Biochemist: The target is an antibiotic biosynthesis monooxygenase family protein from Streptomyces: MAVFTTVRTEDQSGYSETNARMEDLVKGVPGYLGMDHAQTPGGLGITVGYFRDADALTRWRTDAEHRAAQQRGRDEWYQSYTLHVAKVERRSGFTREFAKADVPESPAVD

The starting binder is a nanobody: QVQLVESGGGLVQVGGSLRLSCVVSGSDFDYALVGWYRQAPGKRREMVADIFESGTANYAGSVKGRFTISRDNAKKTSYLQMNNVKPEDTGVYYCRLEFFDEYWGQGTQVTVSS

Computed backbone of the complex, before any changes:
Amino acid sequence: MAVFTTVRTEDQSGYSETNARMEDLVKGVPGYLGMDHAQTPGGLGITVGYFRDADALTRWRTDAEHRAAQQRGRDEWYQSYTLHVAKVERRSGFTREFAKADVPESPAVD
Amino acid sequence: QVQLVESGGGLVQVGGSLRLSCVVSGSDFDYALVGWYRQAPGKRREMVADIFESGTANYAGSVKGRFTISRDNAKKTSYLQMNNVKPEDTGVYYCRLEFFDEYWGQGTQVTVSS
């Protein structure tokens, strides 16, 4: 997997369009398994990409359009970023199935 | 600082063999796509071969069956074994390392003489 942590600049012109293109493009990479993304109002963003193996990840990272988008990000969208690449040794998960009574009154959050 | 140092170039006779080496320092060699490119005088730089971390390799049609790319991940080194060389193989051979960033070596001259 790859963990891409960013702090964005104030100028995000063109980011949404480019990001949408990258998300579409990565789905065509053999061995792409999916991703998770989160961001905060303060400009911190974390993207986790999941790949079957090292070759799949390298295939994505050497894609010419992806490399151009990352260069534009360094030029315009990111104040800073880190990238961590790790092998997933173990996976576990939970999914809550149907629950008719699990709709409590929740406070609104920002 | 990432550095790529090619070695093993020189003069070789038509039909002979030569082995090029590229030693990488200052970067994670793992996950990287490692490649060999060449440039003849007055021509564009062209791909010769590349190799993934797994050892999966790709070759230009002009060298397939004659050249073999390999890598030793523990030594952070890539090799290009050149067999049955031809005059058209003459040129400067460059090592390329690519993951997030792209890095090139200084090149090593290969000259095929008759």
């Amino acid at each position: 997997m790859a963990v891409f942590t960013t702090v964005r600049t104030e100028d995000q012109s063109g980011y949404s369009e480019t990001n949408a293109r990258m998300e579409d493009l990565v789905k065509g990479v053999p061995g792409y398994l999916g991703m998770d993304h989160a961001q905060t109002p303060g400009g911190l963003g974390i993207t986790v990409g999941y790949f079957r193996d090292a070759d799949a990840l390298t295939r994505w990272r050497t894609d010419a359009e992806h490399r151009a988008a990352q260069q534009r990000g360094r030029d315009e969208w990111y104040q800073s970023y880190t990238l961590h690449v790790a092998k997933v040794e173990r996976r576990s998960g939970f999914t809550r199935e149907f629950a008719k009574a699990d709709v409590p009154e929740s406070p609104a959050v920002d | 600082q990432v550095q790529l140092v090619e070695s093993g170039g020189g003069l070789v006779q038509v039909g002979g063999s030569l082995r090029l080496s590229c030693v990488v320092s200052g970067s994670d060699f793992d996950y990287a796509l490692v490649g060999w490119y060449r440039q003849a005088p007055g021509k564009r730089r062209e791909m010769v071969a590349d190799i993934f971390e797994s050892g999966t390799a790709n070759y230009a049609g002009s060298v397939k069956g004659r050249f073999t790319i390999s890598r030793d991940n523990a030594k952070k080194t890539s090799y290009l074994q050149m067999n049955n060389v031809k005059p058209e193989d003459t040129g400067v051979y460059y090592c390329r390392l690519e993951f997030f960033d792209e890095y090139w070596g200084q090149g090593t001259q290969v000259t095929v003489s008759s």

How does it sit?

Structural biologist: All structures and binding outcomes here are computed, not measured. Numbering each chain sequentially, the binder's Y31 and L33 in CDR1, F52 and S54 in CDR2, and E98, F99 and F100 in CDR3 lie mainly against the target's helical stretch from A54 to R67 and its strand residues L83 and V85. The target's R67 pairs with the binder's E98 and E102, but also has the binder's like-charged R96 nearby.

Biochemist: The first trial swaps F52->N, S54->N and F99->Y. F52 rests on target D55, T58 and R59, S54 hydrogen-bonds to D55, and F99 lies against L57, R61 and V85. Would this disrupt binding?

Structural biologist: Yes, predicted binding weakens, and no reliable pose emerges. Added polarity at two packing positions may be responsible.

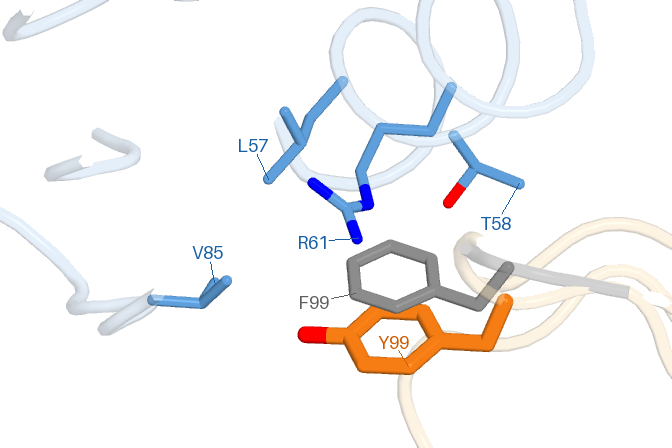
F99->Y overlaid on the earlier pose near target L57, T58, R61 and V85, with the old side chain gray, the new orange and target residues blue. The close-ups each come from a single predicted structure, whose polar contacts are dashed; only those that persist from model to model count as bonds in the text.

Biochemist: R96 sits near target R67, and F100 contacts target F4, R61, Q70, Y81 and L83. True or false: R96->Y with F100->E would outperform the baseline, our best design so far.

Structural biologist: False, it is predicted to underperform, with its placement uncertain. Losing the ring's broad contact might outweigh any relief of charge repulsion.

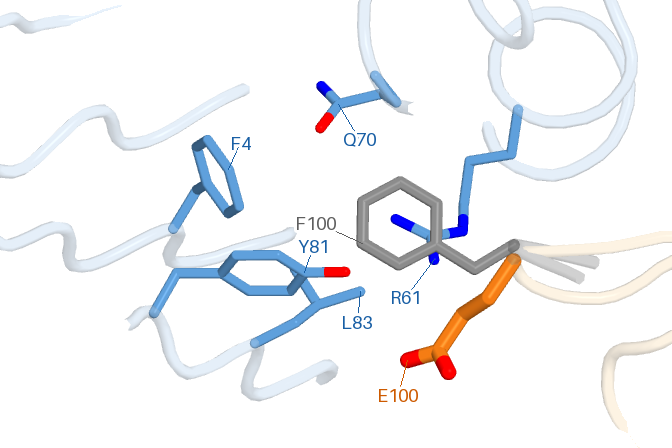
F100->E overlaid on the earlier pose near target F4, R61, Q70, Y81 and L83.

Biochemist: L33 leans on target T62. Could L33->S, with F99->L at the L57, R61 and V85 patch, tighten the hold?

Structural biologist: No, the modelled hold loosens and the pose is unresolved. Both side chains shrink, probably giving up nonpolar contact.

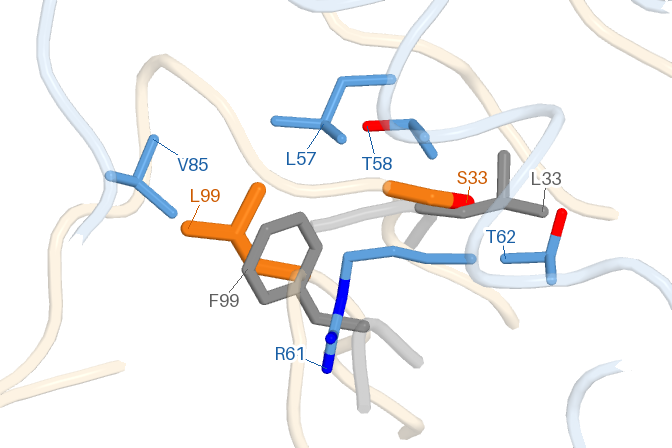
F99->L and L33->S with target L57, T58, R61, T62 and V85.

Biochemist: Y31 covers target A54, L57 and V85, and its backbone hydrogen-bonds to T58. What happens to affinity with Y31->S, plus F52->A over D55, T58 and R59?

Structural biologist: Predicted affinity falls, without a dependable pose. Such small replacements likely leave both patches uncovered.

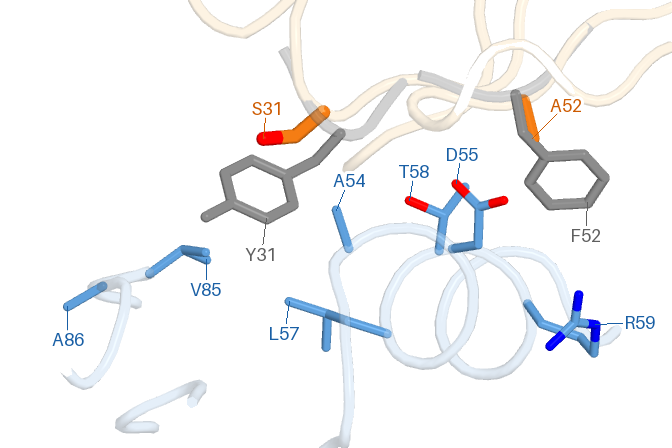
Y31->S and F52->A overlaid on the earlier pose near target A54, D55, L57, T58, R59 and V85.

Biochemist: Would Y31->I alone, at those same contacts, disrupt binding?

Structural biologist: Yes, computed binding suffers, and the binder finds no convincing position. Hydrophobicity alone seems insufficient here.

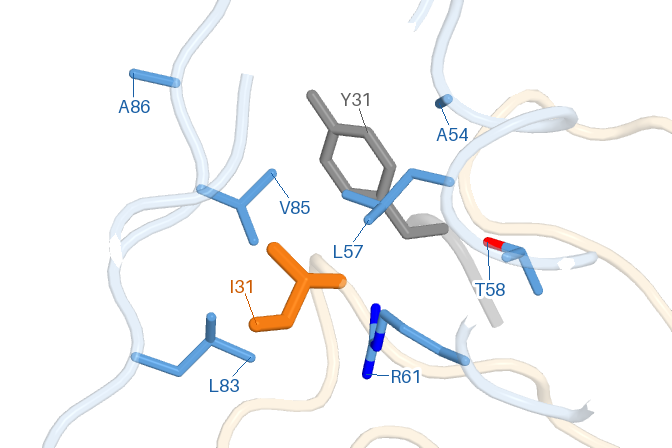
Y31->I with target A54, L57, T58 and V85.

Biochemist: E53, in CDR2, only grazes target A54 and D55. True or false: E53->R would beat the baseline.

Structural biologist: True, it is predicted to, and becomes the baseline. Arginine grazes the same residues, so packing doesn't explain the gain. Replacing a negative charge with a positive one beside D55 plausibly does.

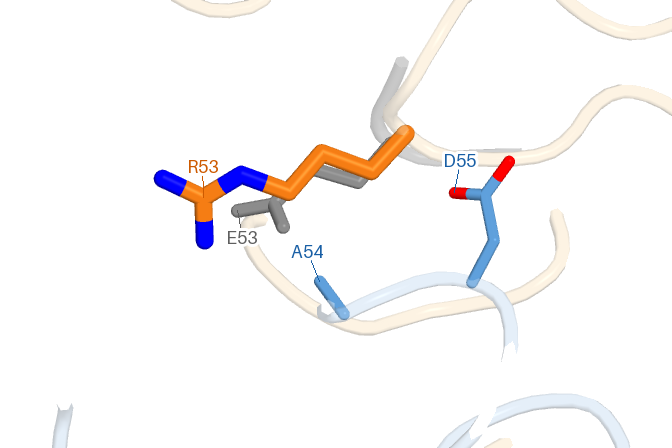
E53->R with target A54 and D55.

Biochemist: Y31 now packs against target A54 and V85, F52 against D55, T58 and R59, and F99 against L57, T58 and R61. Could Y31->N, F52->Y and F99->R tighten the hold?

Structural biologist: No, the predicted hold is far looser, with no trustworthy pose. All three add polarity, and R99 could repel target R61.

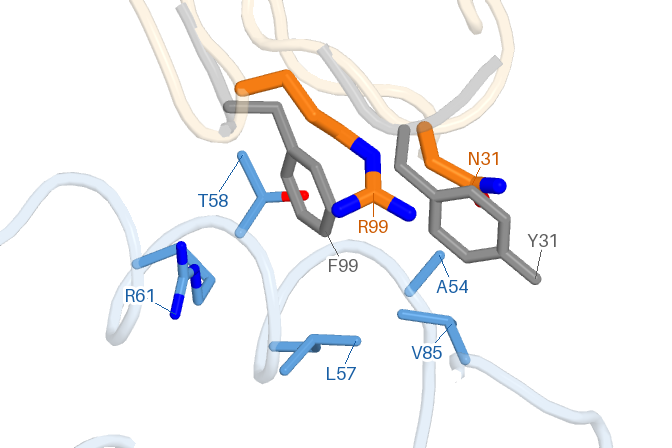
F99->R and Y31->N overlaid on the earlier pose near target A54, L57, T58, R61 and V85.

Biochemist: What happens to affinity with Y31->H and F99->S at those sites, plus L33->F over target T62?

Structural biologist: Expected affinity falls sharply, and placement is unclear. Lost packing at 99 or crowding at 33 could each contribute.

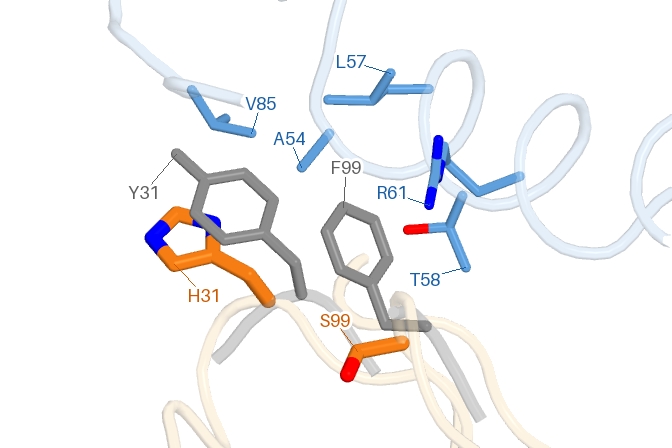
F99->S and Y31->H overlaid on the earlier pose near target A54, L57, T58, R61 and V85.

Biochemist: Would Y31->L and F52->L, replacing the rings by target V85 and over D55, T58 and R59, disrupt binding?

Structural biologist: No, predicted binding improves, and both carry forward. L31 gives up target A54 but keeps V85 and the backbone bond to T58. L52 retains all the ring's partners, and the binder's F99 gains a backbone hydrogen bond to target R61. Compact nonpolar side chains may let the loops seat better, though neither swap can take sole credit. Isoleucine's earlier loss at 31 suggests that branching matters too.

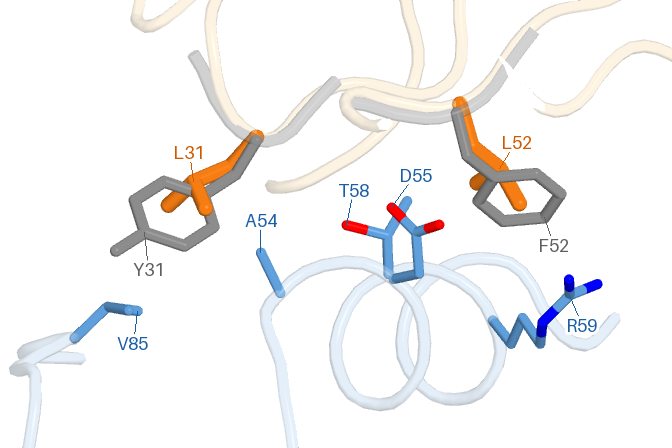
Y31->L and F52->L with target A54, D55, T58, R59 and V85.

Biochemist: A32, in CDR1, brushes target T58, while F99 lies against L57, T58, R61 and V85. True or false: A32->G with F99->Y would outperform the baseline.

Structural biologist: False, it does far worse in the prediction, with no settled pose. Glycine may loosen the loop, or tyrosine's hydroxyl may suit that patch poorly.

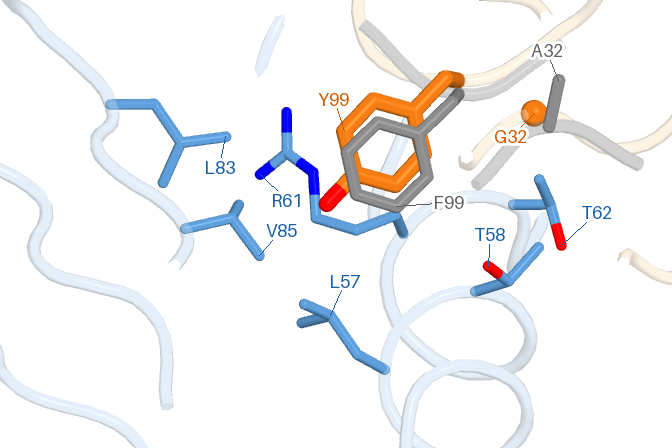
F99->Y and A32->G with target L57, T58, R61, T62, L83 and V85.

Biochemist: The binder's T56 skims target D55 and R59, and F100 now packs only against L83. Could T56->S and F100->N, with A32->S beside target T58, tighten the hold?

Structural biologist: Yes, the modelled hold tightens, making this the baseline. N100 hydrogen-bonds to target R61, while F99 loses its backbone bond there. The serines make only glancing contact. A polar partner for R61 is a plausible reason, but the swaps aren't separated.

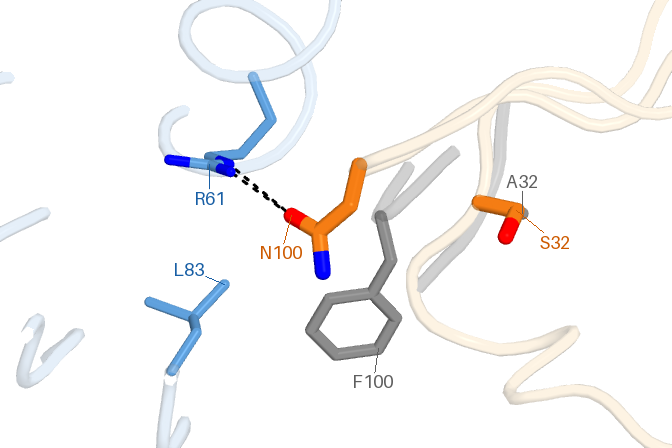
F100->N and A32->S with target R61 and L83.

Biochemist: L31 contacts target T58 and V85, and L52 covers D55, T58 and R59. What happens to affinity with L31->A and L52->F?

Structural biologist: Predicted affinity drops steeply, and the pose becomes doubtful. Phenylalanine served at 52 before, so I suspect alanine falls short of V85, though the ring could also fit this baseline poorly.

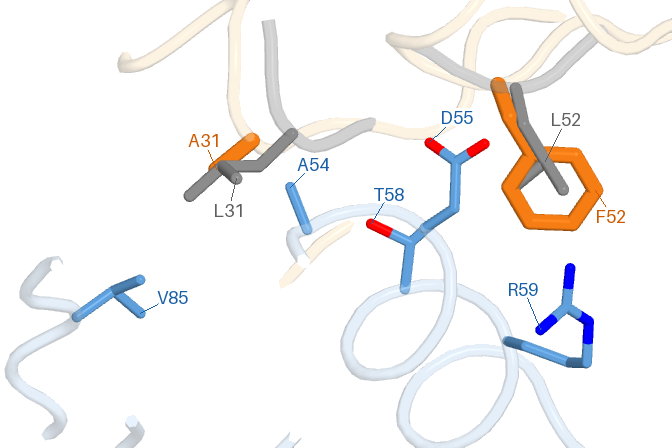
L52->F and L31->A with target A54, D55, T58, R59 and V85.

Biochemist: R53 now makes a backbone hydrogen bond to target D55. E98 rests on target T62 and R67, forming a salt bridge with the latter. Would R53->Y with E98->Y disrupt binding?

Structural biologist: Yes, severely in the prediction, leaving no credible pose. Losing the positive charge near D55 could matter, as could the ring's bulk at 98.

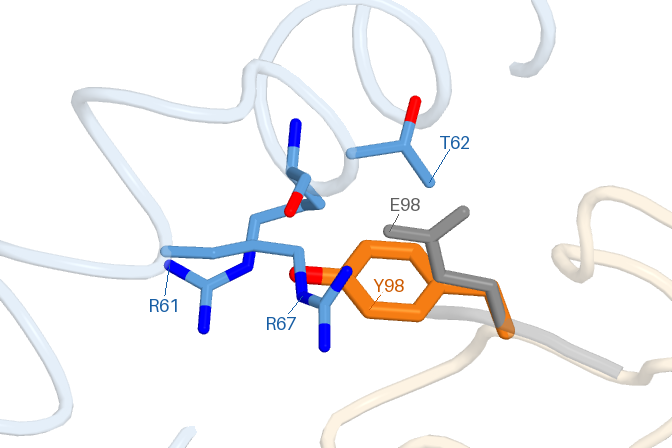
E98->Y overlaid on the earlier pose near target R61, T62 and R67.

Biochemist: True or false: L52->Q alone, over target D55, T58 and R59, would beat the baseline.

Structural biologist: False, it is predicted to fall far behind, without a clear pose. Those neighbors are polar, but the binder probably needs to pack against their carbon portions, which leucine does better.

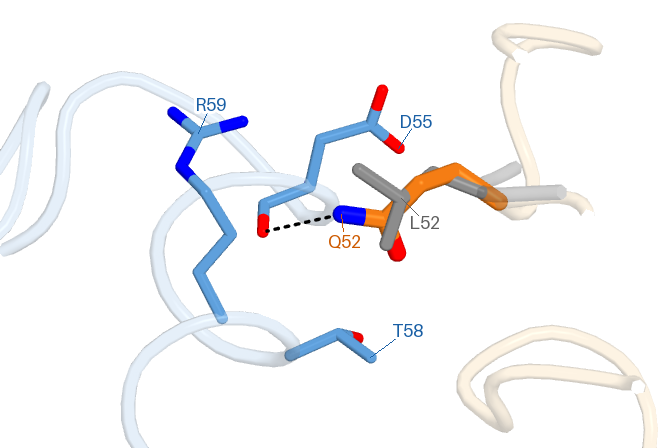
L52->Q with target D55, T58 and R59.

Biochemist: E98 still pairs with target R67, and N100 hydrogen-bonds to target R61. Could E98->L with N100->D tighten the hold?

Structural biologist: Yes, a tighter hold is predicted, and both enter the baseline. L98 loses the salt bridge but stays against T62 and R67, while D100 forms a salt bridge with R61. Nonpolar packing plus this new charge pair apparently more than repays the loss.

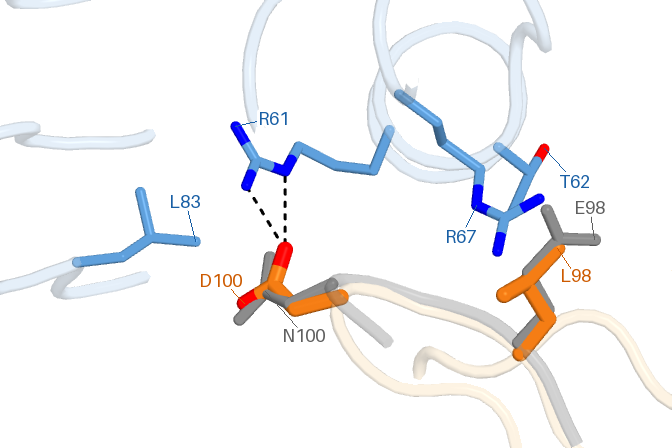
E98->L and N100->D with target R61, T62, R67 and L83.

Biochemist: What happens to affinity with L31->R, where leucine meets target T58 and V85?

Structural biologist: Computed affinity falls sharply. Arginine keeps both the backbone bond and the V85 contact, so the contacts don't explain it. A charge beside that nonpolar residue may be costly.

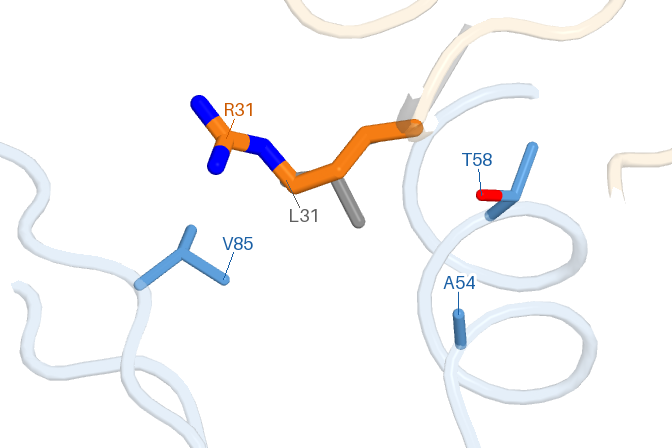
L31->R with target A54, T58 and V85.

Biochemist: S54 hydrogen-bonds to target D55 through backbone and side chain, and D100 pairs with target R61. Would S54->A with D100->E disrupt binding?

Structural biologist: Yes, predicted binding declines. The salt bridge and backbone bond survive, but the hydroxyl's bond to D55 is gone. That is the likelier cause, though glutamate's extra length could contribute.

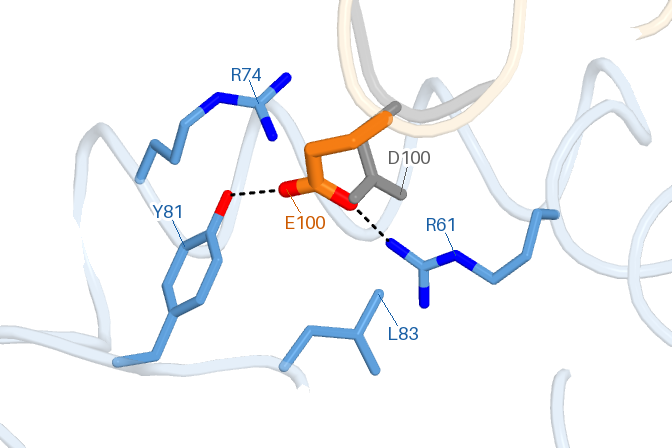
D100->E with target R61, R74, Y81 and L83.

Biochemist: Which design is best overall?

Structural biologist: The one carrying Y31->L, A32->S, F52->L, E53->R, T56->S, E98->L and F100->D. It is predicted to bind far better than the start, and its modelled interface is confident: QVQLVESGGGLVQVGGSLRLSCVVSGSDFDLSLVGWYRQAPGKRREMVADILRSGSANYAGSVKGRFTISRDNAKKTSYLQMNNVKPEDTGVYYCRLLFDDEYWGQGTQVTVSS

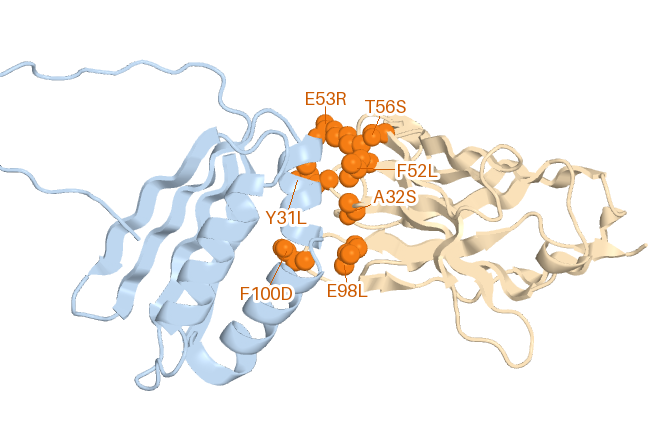
The final complex, with the target pale blue, the binder pale orange and side chains that differ from the start as orange spheres.

Biochemist: So what does this target want?

Structural biologist: The predictions favor nonpolar packing along the helical face, flanked by matched polar partners. That means binder leucines at 31 against target V85, at 52 over D55, T58 and R59, at 33 on T62, and at 98 against T62 and R67. Phenylalanine at 99 covers target L57, T58, R61 and V85; every variant replacing it fared worse, though always with other swaps present. Target D55 favors arginine at binder 53 and a serine hydroxyl at 54, and target R61 favors aspartate at 100.

The clearest things to avoid in the binder are isoleucine or arginine at 31, glutamine at 52 and a negative charge at 53. Combined swaps also caution against tiny or polar side chains at 31, 52 and 99.